The target was the archaeal large ribosomal subunit protein eL31.

Target sequence: MERVYTVPLGRAWNAQGYRRSEKAMTLLKEFTKRHMKPTEIVIDTAVNEAIWARGIYKPPRKIRVKMTRDGEGVVTVTMAEGEG

Starting nanobody (numbered sequentially, not by an antibody scheme): QLQLQESGPGLVKPSETLSLTCTVSGGSVIGRLILYGWIRQPPGKGLEWIGHIFSSKYTVYEPSLENRVTISVDTSKNQFSLKLSSVTAADTAVYYCARYDGYKSSEHRGQGTLVTVSS

Predicted structure:
């Protein structure tokens, strides 16, 4: 099963500045748990790099990802860019 | 138990290069979502992010420091390092190394080491 989401990360900016990108990662995992009900979440390195690309203070306010759930319930989160 | 320890000279002369090493011990240091970074706190000021390096070796630096900073990693020694060139008194600060785990959404930070830039 495969779904594309635009995940809102703007609430991360409510955290103390030096913890914002860390909070953005938490929000992504919480969104994934809520929408895909995974047994395990595997975040692709490109997604991690996109969230941390501007340092610890400046995560993106949203991120467009593809979530792919396998037969064991493992959800892999990849960048949705380039879908054509 | 994961621990980070800064090491390096506590006194650096103006115009020289500040060089620090962070040694990571305890627990796993290998992971695709791990970042290694440096932050500092000048006297009487808040925390300032310096930069970080991804496991892919891609680096991101604070724009105002970008031309003077290099962060590198030595996986064989479980160490990463900071070099900050052409220092001035404004670079006097407590320097902290940090390891961010993107999967666990966690931070481990060293105790900090004071580096004074003075003649």

Nothing here was measured in a lab: every structure and every effect on binding is a model's prediction.

## Mutant 1: L33V

In the binder's CDR1 loop, Leu33 rested against the target's Ile43, Thr45 and Asn48. With L33V swapped in, the nanobody ended up a weaker predicted binder. The model could not place this mutant reliably, so there were no new contacts to read. Valine is still hydrophobic but is shorter, and it may have lacked the reach.

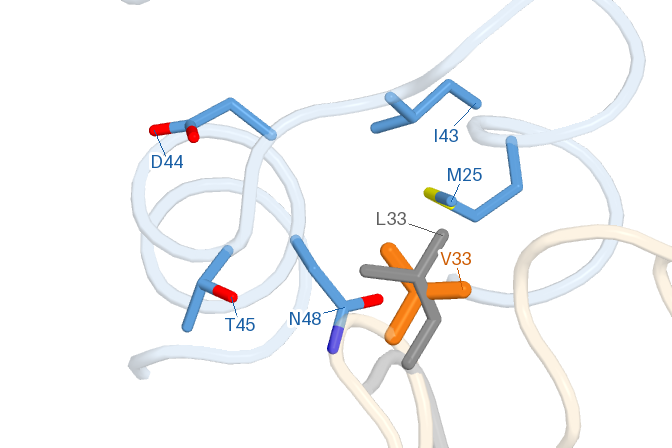
L33V, with the old side chain in gray, the new one in orange, and target residues including Ile43, Thr45 and Asn48 in blue. Only one of the repeated predictions is pictured each time, with dashes for its possible hydrogen bonds; the text goes by what most predictions agree on, which may be fewer bonds.

## Mutant 2: L33N

The starting design remained the running best, and L33N put a polar amide in place of the same leucine. In a word, the predicted result was worse. No dependable binding geometry emerged. Asparagine is close to leucine in size, which suggests that the patch around target Ile43 favored a greasy side chain as well as one of suitable length.

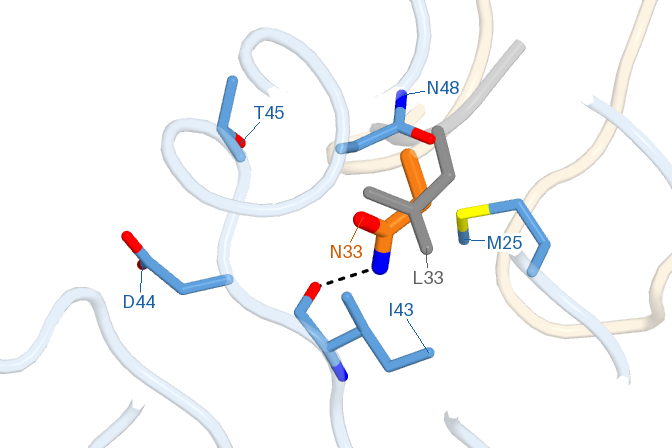
L33N beside target Ile43, Thr45 and Asn48.

## Mutant 3: R32I

Next door in CDR1, Arg32 hydrogen-bonded to the backbone of target Ile43 and leaned on Thr45. For this binder, R32I was predicted to hinder binding. Where the isoleucine would sit was uncertain, but its side chain cannot donate a hydrogen bond, and losing that link to the target's strand probably contributed.

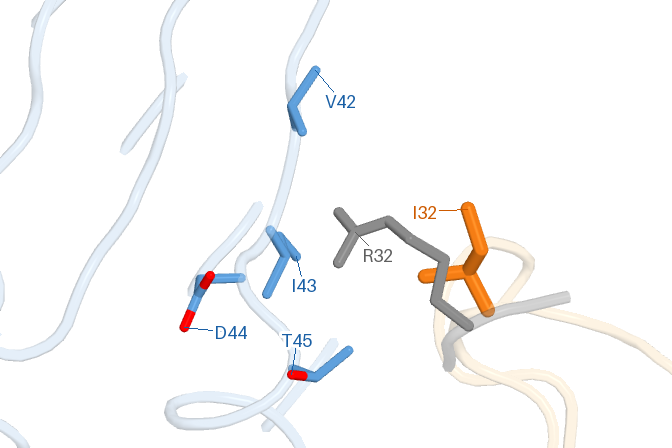
R32I near target Val42, Ile43 and Thr45.

## Mutant 4: R32F and S106K

R32F replaced the same arginine with an aromatic ring, while S106K changed a CDR3 serine that only grazed target Glu22. Here's what the pair did: it sharply lowered predicted affinity. The model found no convincing complex. Phenylalanine cannot supply arginine's hydrogen bond either, but with both substitutions made together, the blame could not be assigned to one.

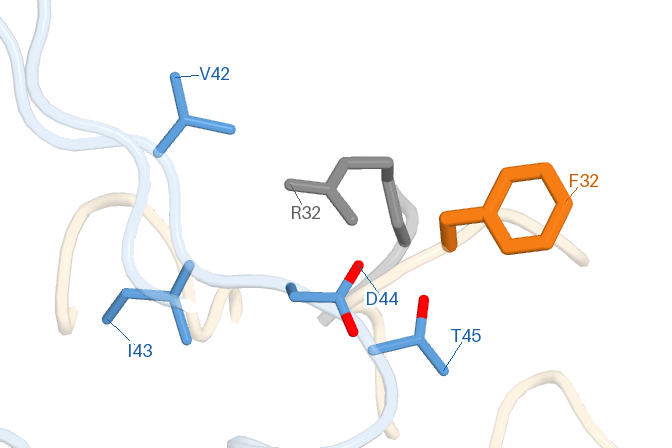
R32F alongside target residues Val42 through Thr45.

## Mutant 5: H52N

The binder's His52, in CDR2, hydrogen-bonded to the backbone of the target's Trp52 and nestled against that residue and Gly55. The computed affinity with H52N trailed far behind that of the running best. Its bound arrangement was unresolved. Asparagine can form hydrogen bonds too, so histidine's particular reach and flat ring may have been what mattered.

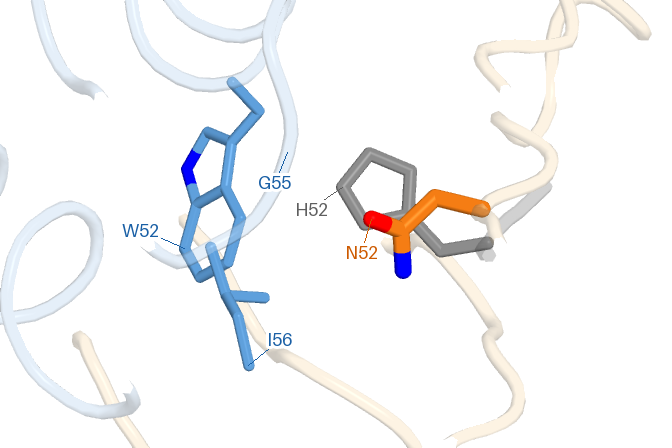
H52N facing target Trp52, Gly55 and Ile56.

## Mutant 6: V60F

Val60, also in CDR2, touched Ala53 and Arg54 in a target loop. Swapping in V60F left a much weaker predicted binder, with no trustworthy placement on the target. Crowding is a plausible cause: where a small side chain already meets the opposing surface, a phenyl ring can push the partners apart.

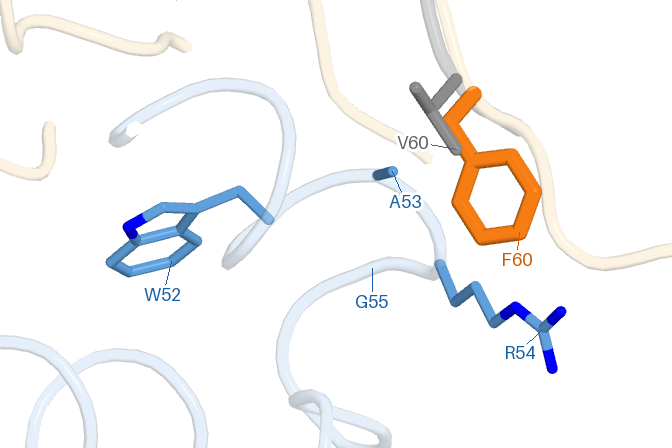
V60F near target Trp52, Ala53, Arg54 and Gly55.

## Mutant 7: F54K

Phe54 in CDR2 lay against Glu49 and Trp52 on a target helix. F54K traded its ring for a flexible, positively charged chain. Summed up briefly, the prediction was far worse. The model did not settle on a binding mode. Lysine might in principle pair with Glu49, but that prospect apparently did not make up for losing a broad hydrophobic face against the tryptophan.

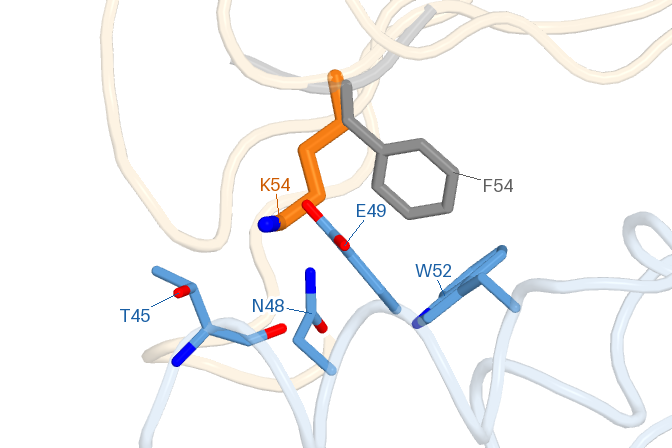
F54K laid onto the earlier design's pose, with target Thr45, Asn48, Glu49 and Trp52.

## Mutant 8: R32F and F54M

This mutant combined R32F, at the arginine bonded to target Ile43, with F54M, at the ring touching target Glu49 and Trp52. Together they were predicted to hinder binding severely. Their contacts could not be read with confidence. Methionine keeps the hydrophobic character but gives up the rigid ring, which may have hurt, although neither substitution was tried alone.

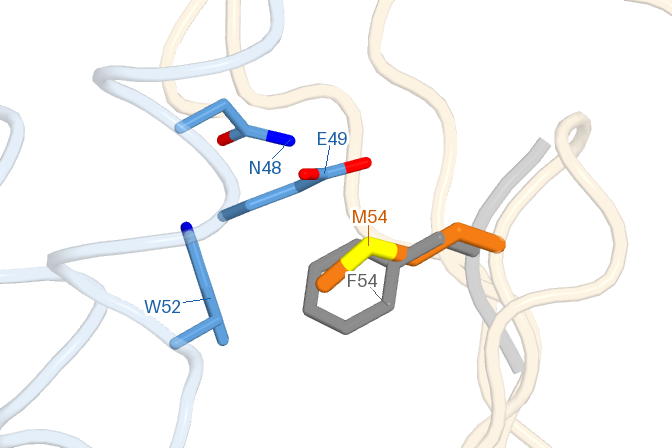
F54M beside target Asn48, Glu49 and Trp52.

## Mutant 9: L33F and E107R

L33F enlarged the leucine that met target Ile43, Thr45 and Asn48, and E107R reversed the charge of a CDR3 glutamate close to target Glu22. The effect on this binder was a steep fall in modelled affinity. No reliable structure of the complex resulted. Removing a like-charge pairing should help on paper, so excess bulk at position 33 is a tempting explanation, but the arginine could also have been responsible.

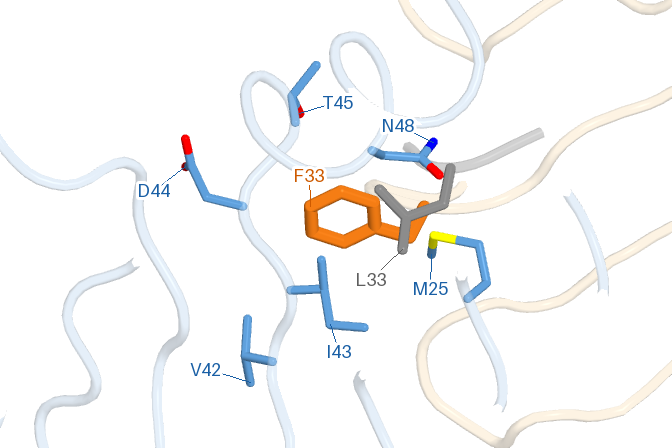
L33F among target Met25, Ile43, Thr45 and Asn48.

## Mutant 10: H52S

H52S put a small serine in place of the histidine that engaged target Trp52 and Gly55. The affinity expected from it fell far short of the running best's. Again the model was unsure how the proteins would meet. Two smaller polar replacements had now fared badly, suggesting that polarity alone could not stand in for a ring that both packed and hydrogen-bonded.

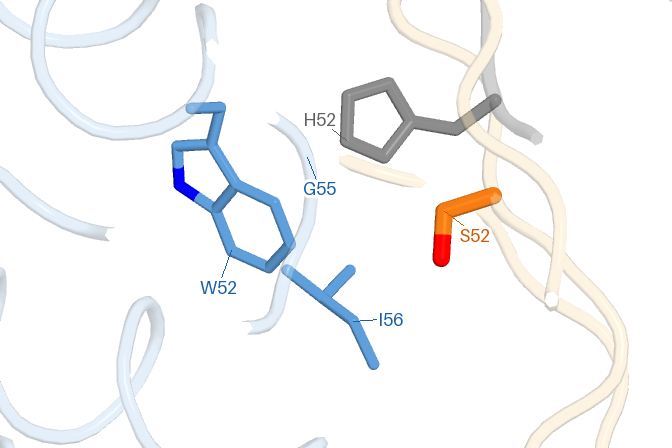
H52S facing target Trp52, Gly55 and Ile56.

## Mutant 11: S105K

In CDR3, Ser105 sat against target Thr26 and hydrogen-bonded to its backbone, its side chain and Lys29. With S105K in place, the nanobody came out a weaker binder in the model. Its position on the target was left in doubt. A long, positive side chain probably suited this close polar contact poorly, especially beside the target's own lysine.

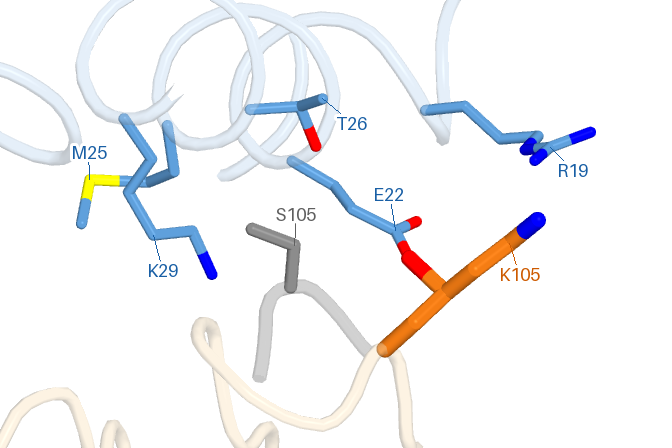
S105K near target Glu22, Thr26 and Lys29.

## Mutant 12: Y58K

Tyr58 in CDR2 had no steady contact with the target, and Y58K replaced it with lysine. The one-word verdict on predicted binding was better.

Lys58 formed a salt bridge with target Glu49, and elsewhere the backbone of binder Leu33 gained a hydrogen bond to target Asn48. The likely advantage was that this substitution added a complementary charge without giving up an existing contact. F54K had also offered a lysine near Glu49, but at the cost of a packed ring. The Y58K mutant became the running best.

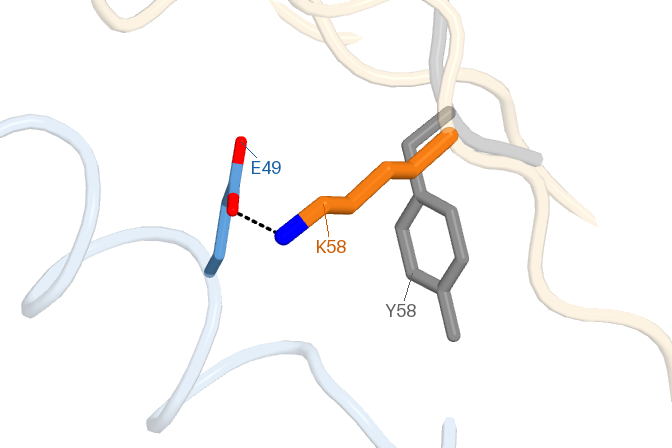
Y58K with target Glu49.

## Mutant 13: F54I and G102L

On the Y58K background, F54I replaced the ring against target Glu49 and Trp52, and G102L changed a CDR3 glycine that brushed target Met25, Lys29 and Asn48. For this binder, the pair greatly hindered predicted binding. The model offered no credible docking. Isoleucine may have been a poor match for the ring's shape, or leucine too large for the glycine's space. Every mutant lacking Phe54 had done badly, though only F54K isolated that position.

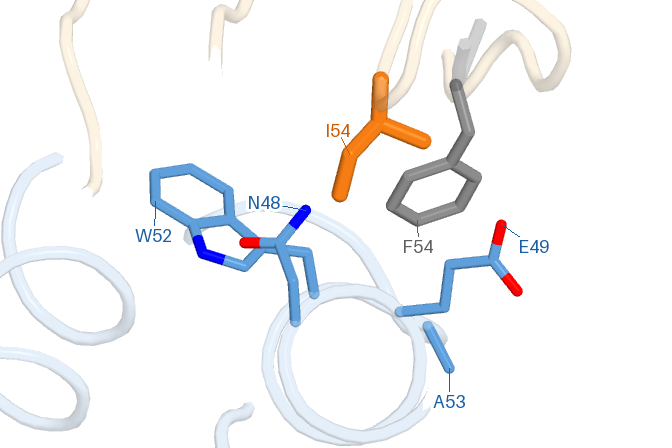
F54I beside target Asn48, Glu49, Trp52 and Ala53.

## Mutant 14: L35V and Y103E

L35V shortened a CDR1 leucine touching target Trp52, while Y103E changed a CDR3 tyrosine whose backbone hydrogen-bonded to target Lys29. Here's what they did together: they raised predicted affinity.

Val35 still met Trp52, and Glu103 kept the backbone bond. The backbone of binder Gly102 also gained a hydrogen bond to Lys29. On the other hand, binder Arg32 lost its packing against target Thr45, the bond from Leu33 to target Asn48 disappeared, and binder Glu107 was again close to the like-charged Glu22.

A negative charge near Lys29 may have helped CDR3 settle, although no salt bridge appeared, and valine may have fitted better. Neither could be credited alone. Both joined Y58K in the running best.

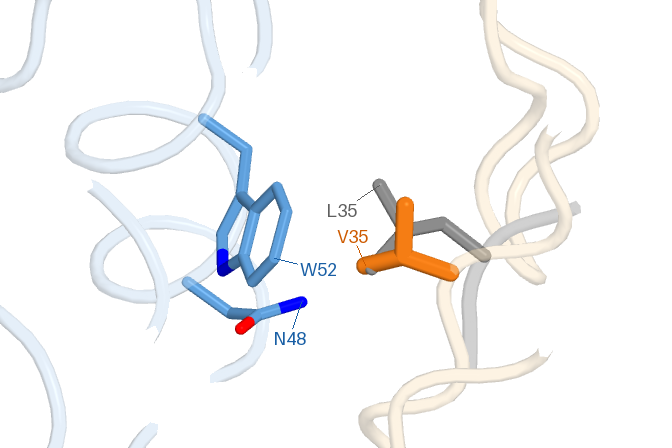
L35V near target Asn48 and Trp52.

## Mutant 15: R32Y

In the running best, Arg32 still hydrogen-bonded to the backbone of target Ile43. The modelled affinity conferred by R32Y trailed that of its parent. Tyr32 preserved the hydrogen bond and even added packing against Ile43, so the contacts did not explain the loss. Arginine's charge or flexibility may have mattered beyond that bond.

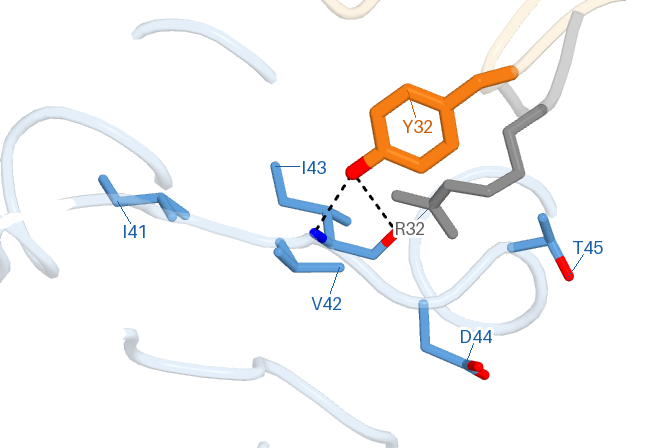
R32Y alongside target residues Ile41 through Thr45.

## Mutant 16: Y36L

Tyr36 in CDR1 made no consistent contact with the target, and Y36L exchanged it for leucine. In a word, the predicted outcome was better. Leu36 did not engage the target either, leaving no direct explanation. It might have altered the nanobody's own packing and so helped position its neighbor Val35, but that is conjecture. The substitution was kept.

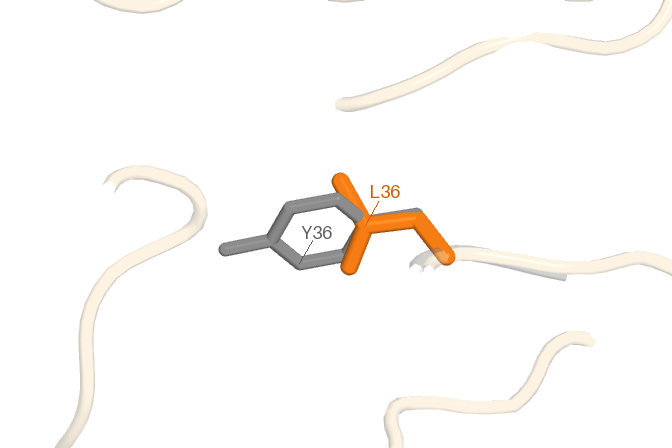
Y36L, with no target residue close enough to be drawn.

## The overall best and what eL31 wants

The best design carried L35V, Y36L, Y58K and Y103E. It was predicted to bind far better than the start, and its interface was modelled with confidence.

Final sequence: QLQLQESGPGLVKPSETLSLTCTVSGGSVIGRLIVLGWIRQPPGKGLEWIGHIFSSKKTVYEPSLENRVTISVDTSKNQFSLKLSSVTAADTAVYYCARYDGEKSSEHRGQGTLVTVSS

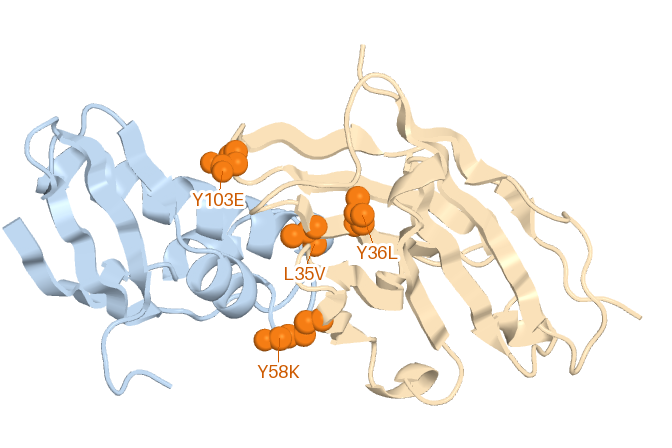
The final complex, with the target in pale blue, the binder in pale orange and the side chains that differ from the start as orange spheres.

The predictions favored a closely fitted surface around target Trp52, supplied by the binder's His52 and Phe54 rings together with Val35 and Tyr100. Beside it, a compact Val60 met target Ala53 and Arg54. Framework residues Leu47 and Trp49, which were never varied, covered target Tyr18 and the loop from Gly55 to Tyr57. Near target Ile43, the preferred pairing was a hydrogen-bonding arginine at binder position 32 and a medium-sized, hydrophobic leucine at 33.

Around that packing, the model favored complementary polar groups: Ser56 and a positive Lys58 for target Glu49, and a small Ser105 plus the backbone of positions 102 and 103 for target Lys29. Leucine was also preferred to tyrosine at 36, despite making no steady contact.

The changes to avoid, by these predictions, were removing the rings at binder positions 52 and 54, adding bulk at 60, shortening Leu33 or making it polar, replacing Arg32, and putting a long, positive side chain at 105.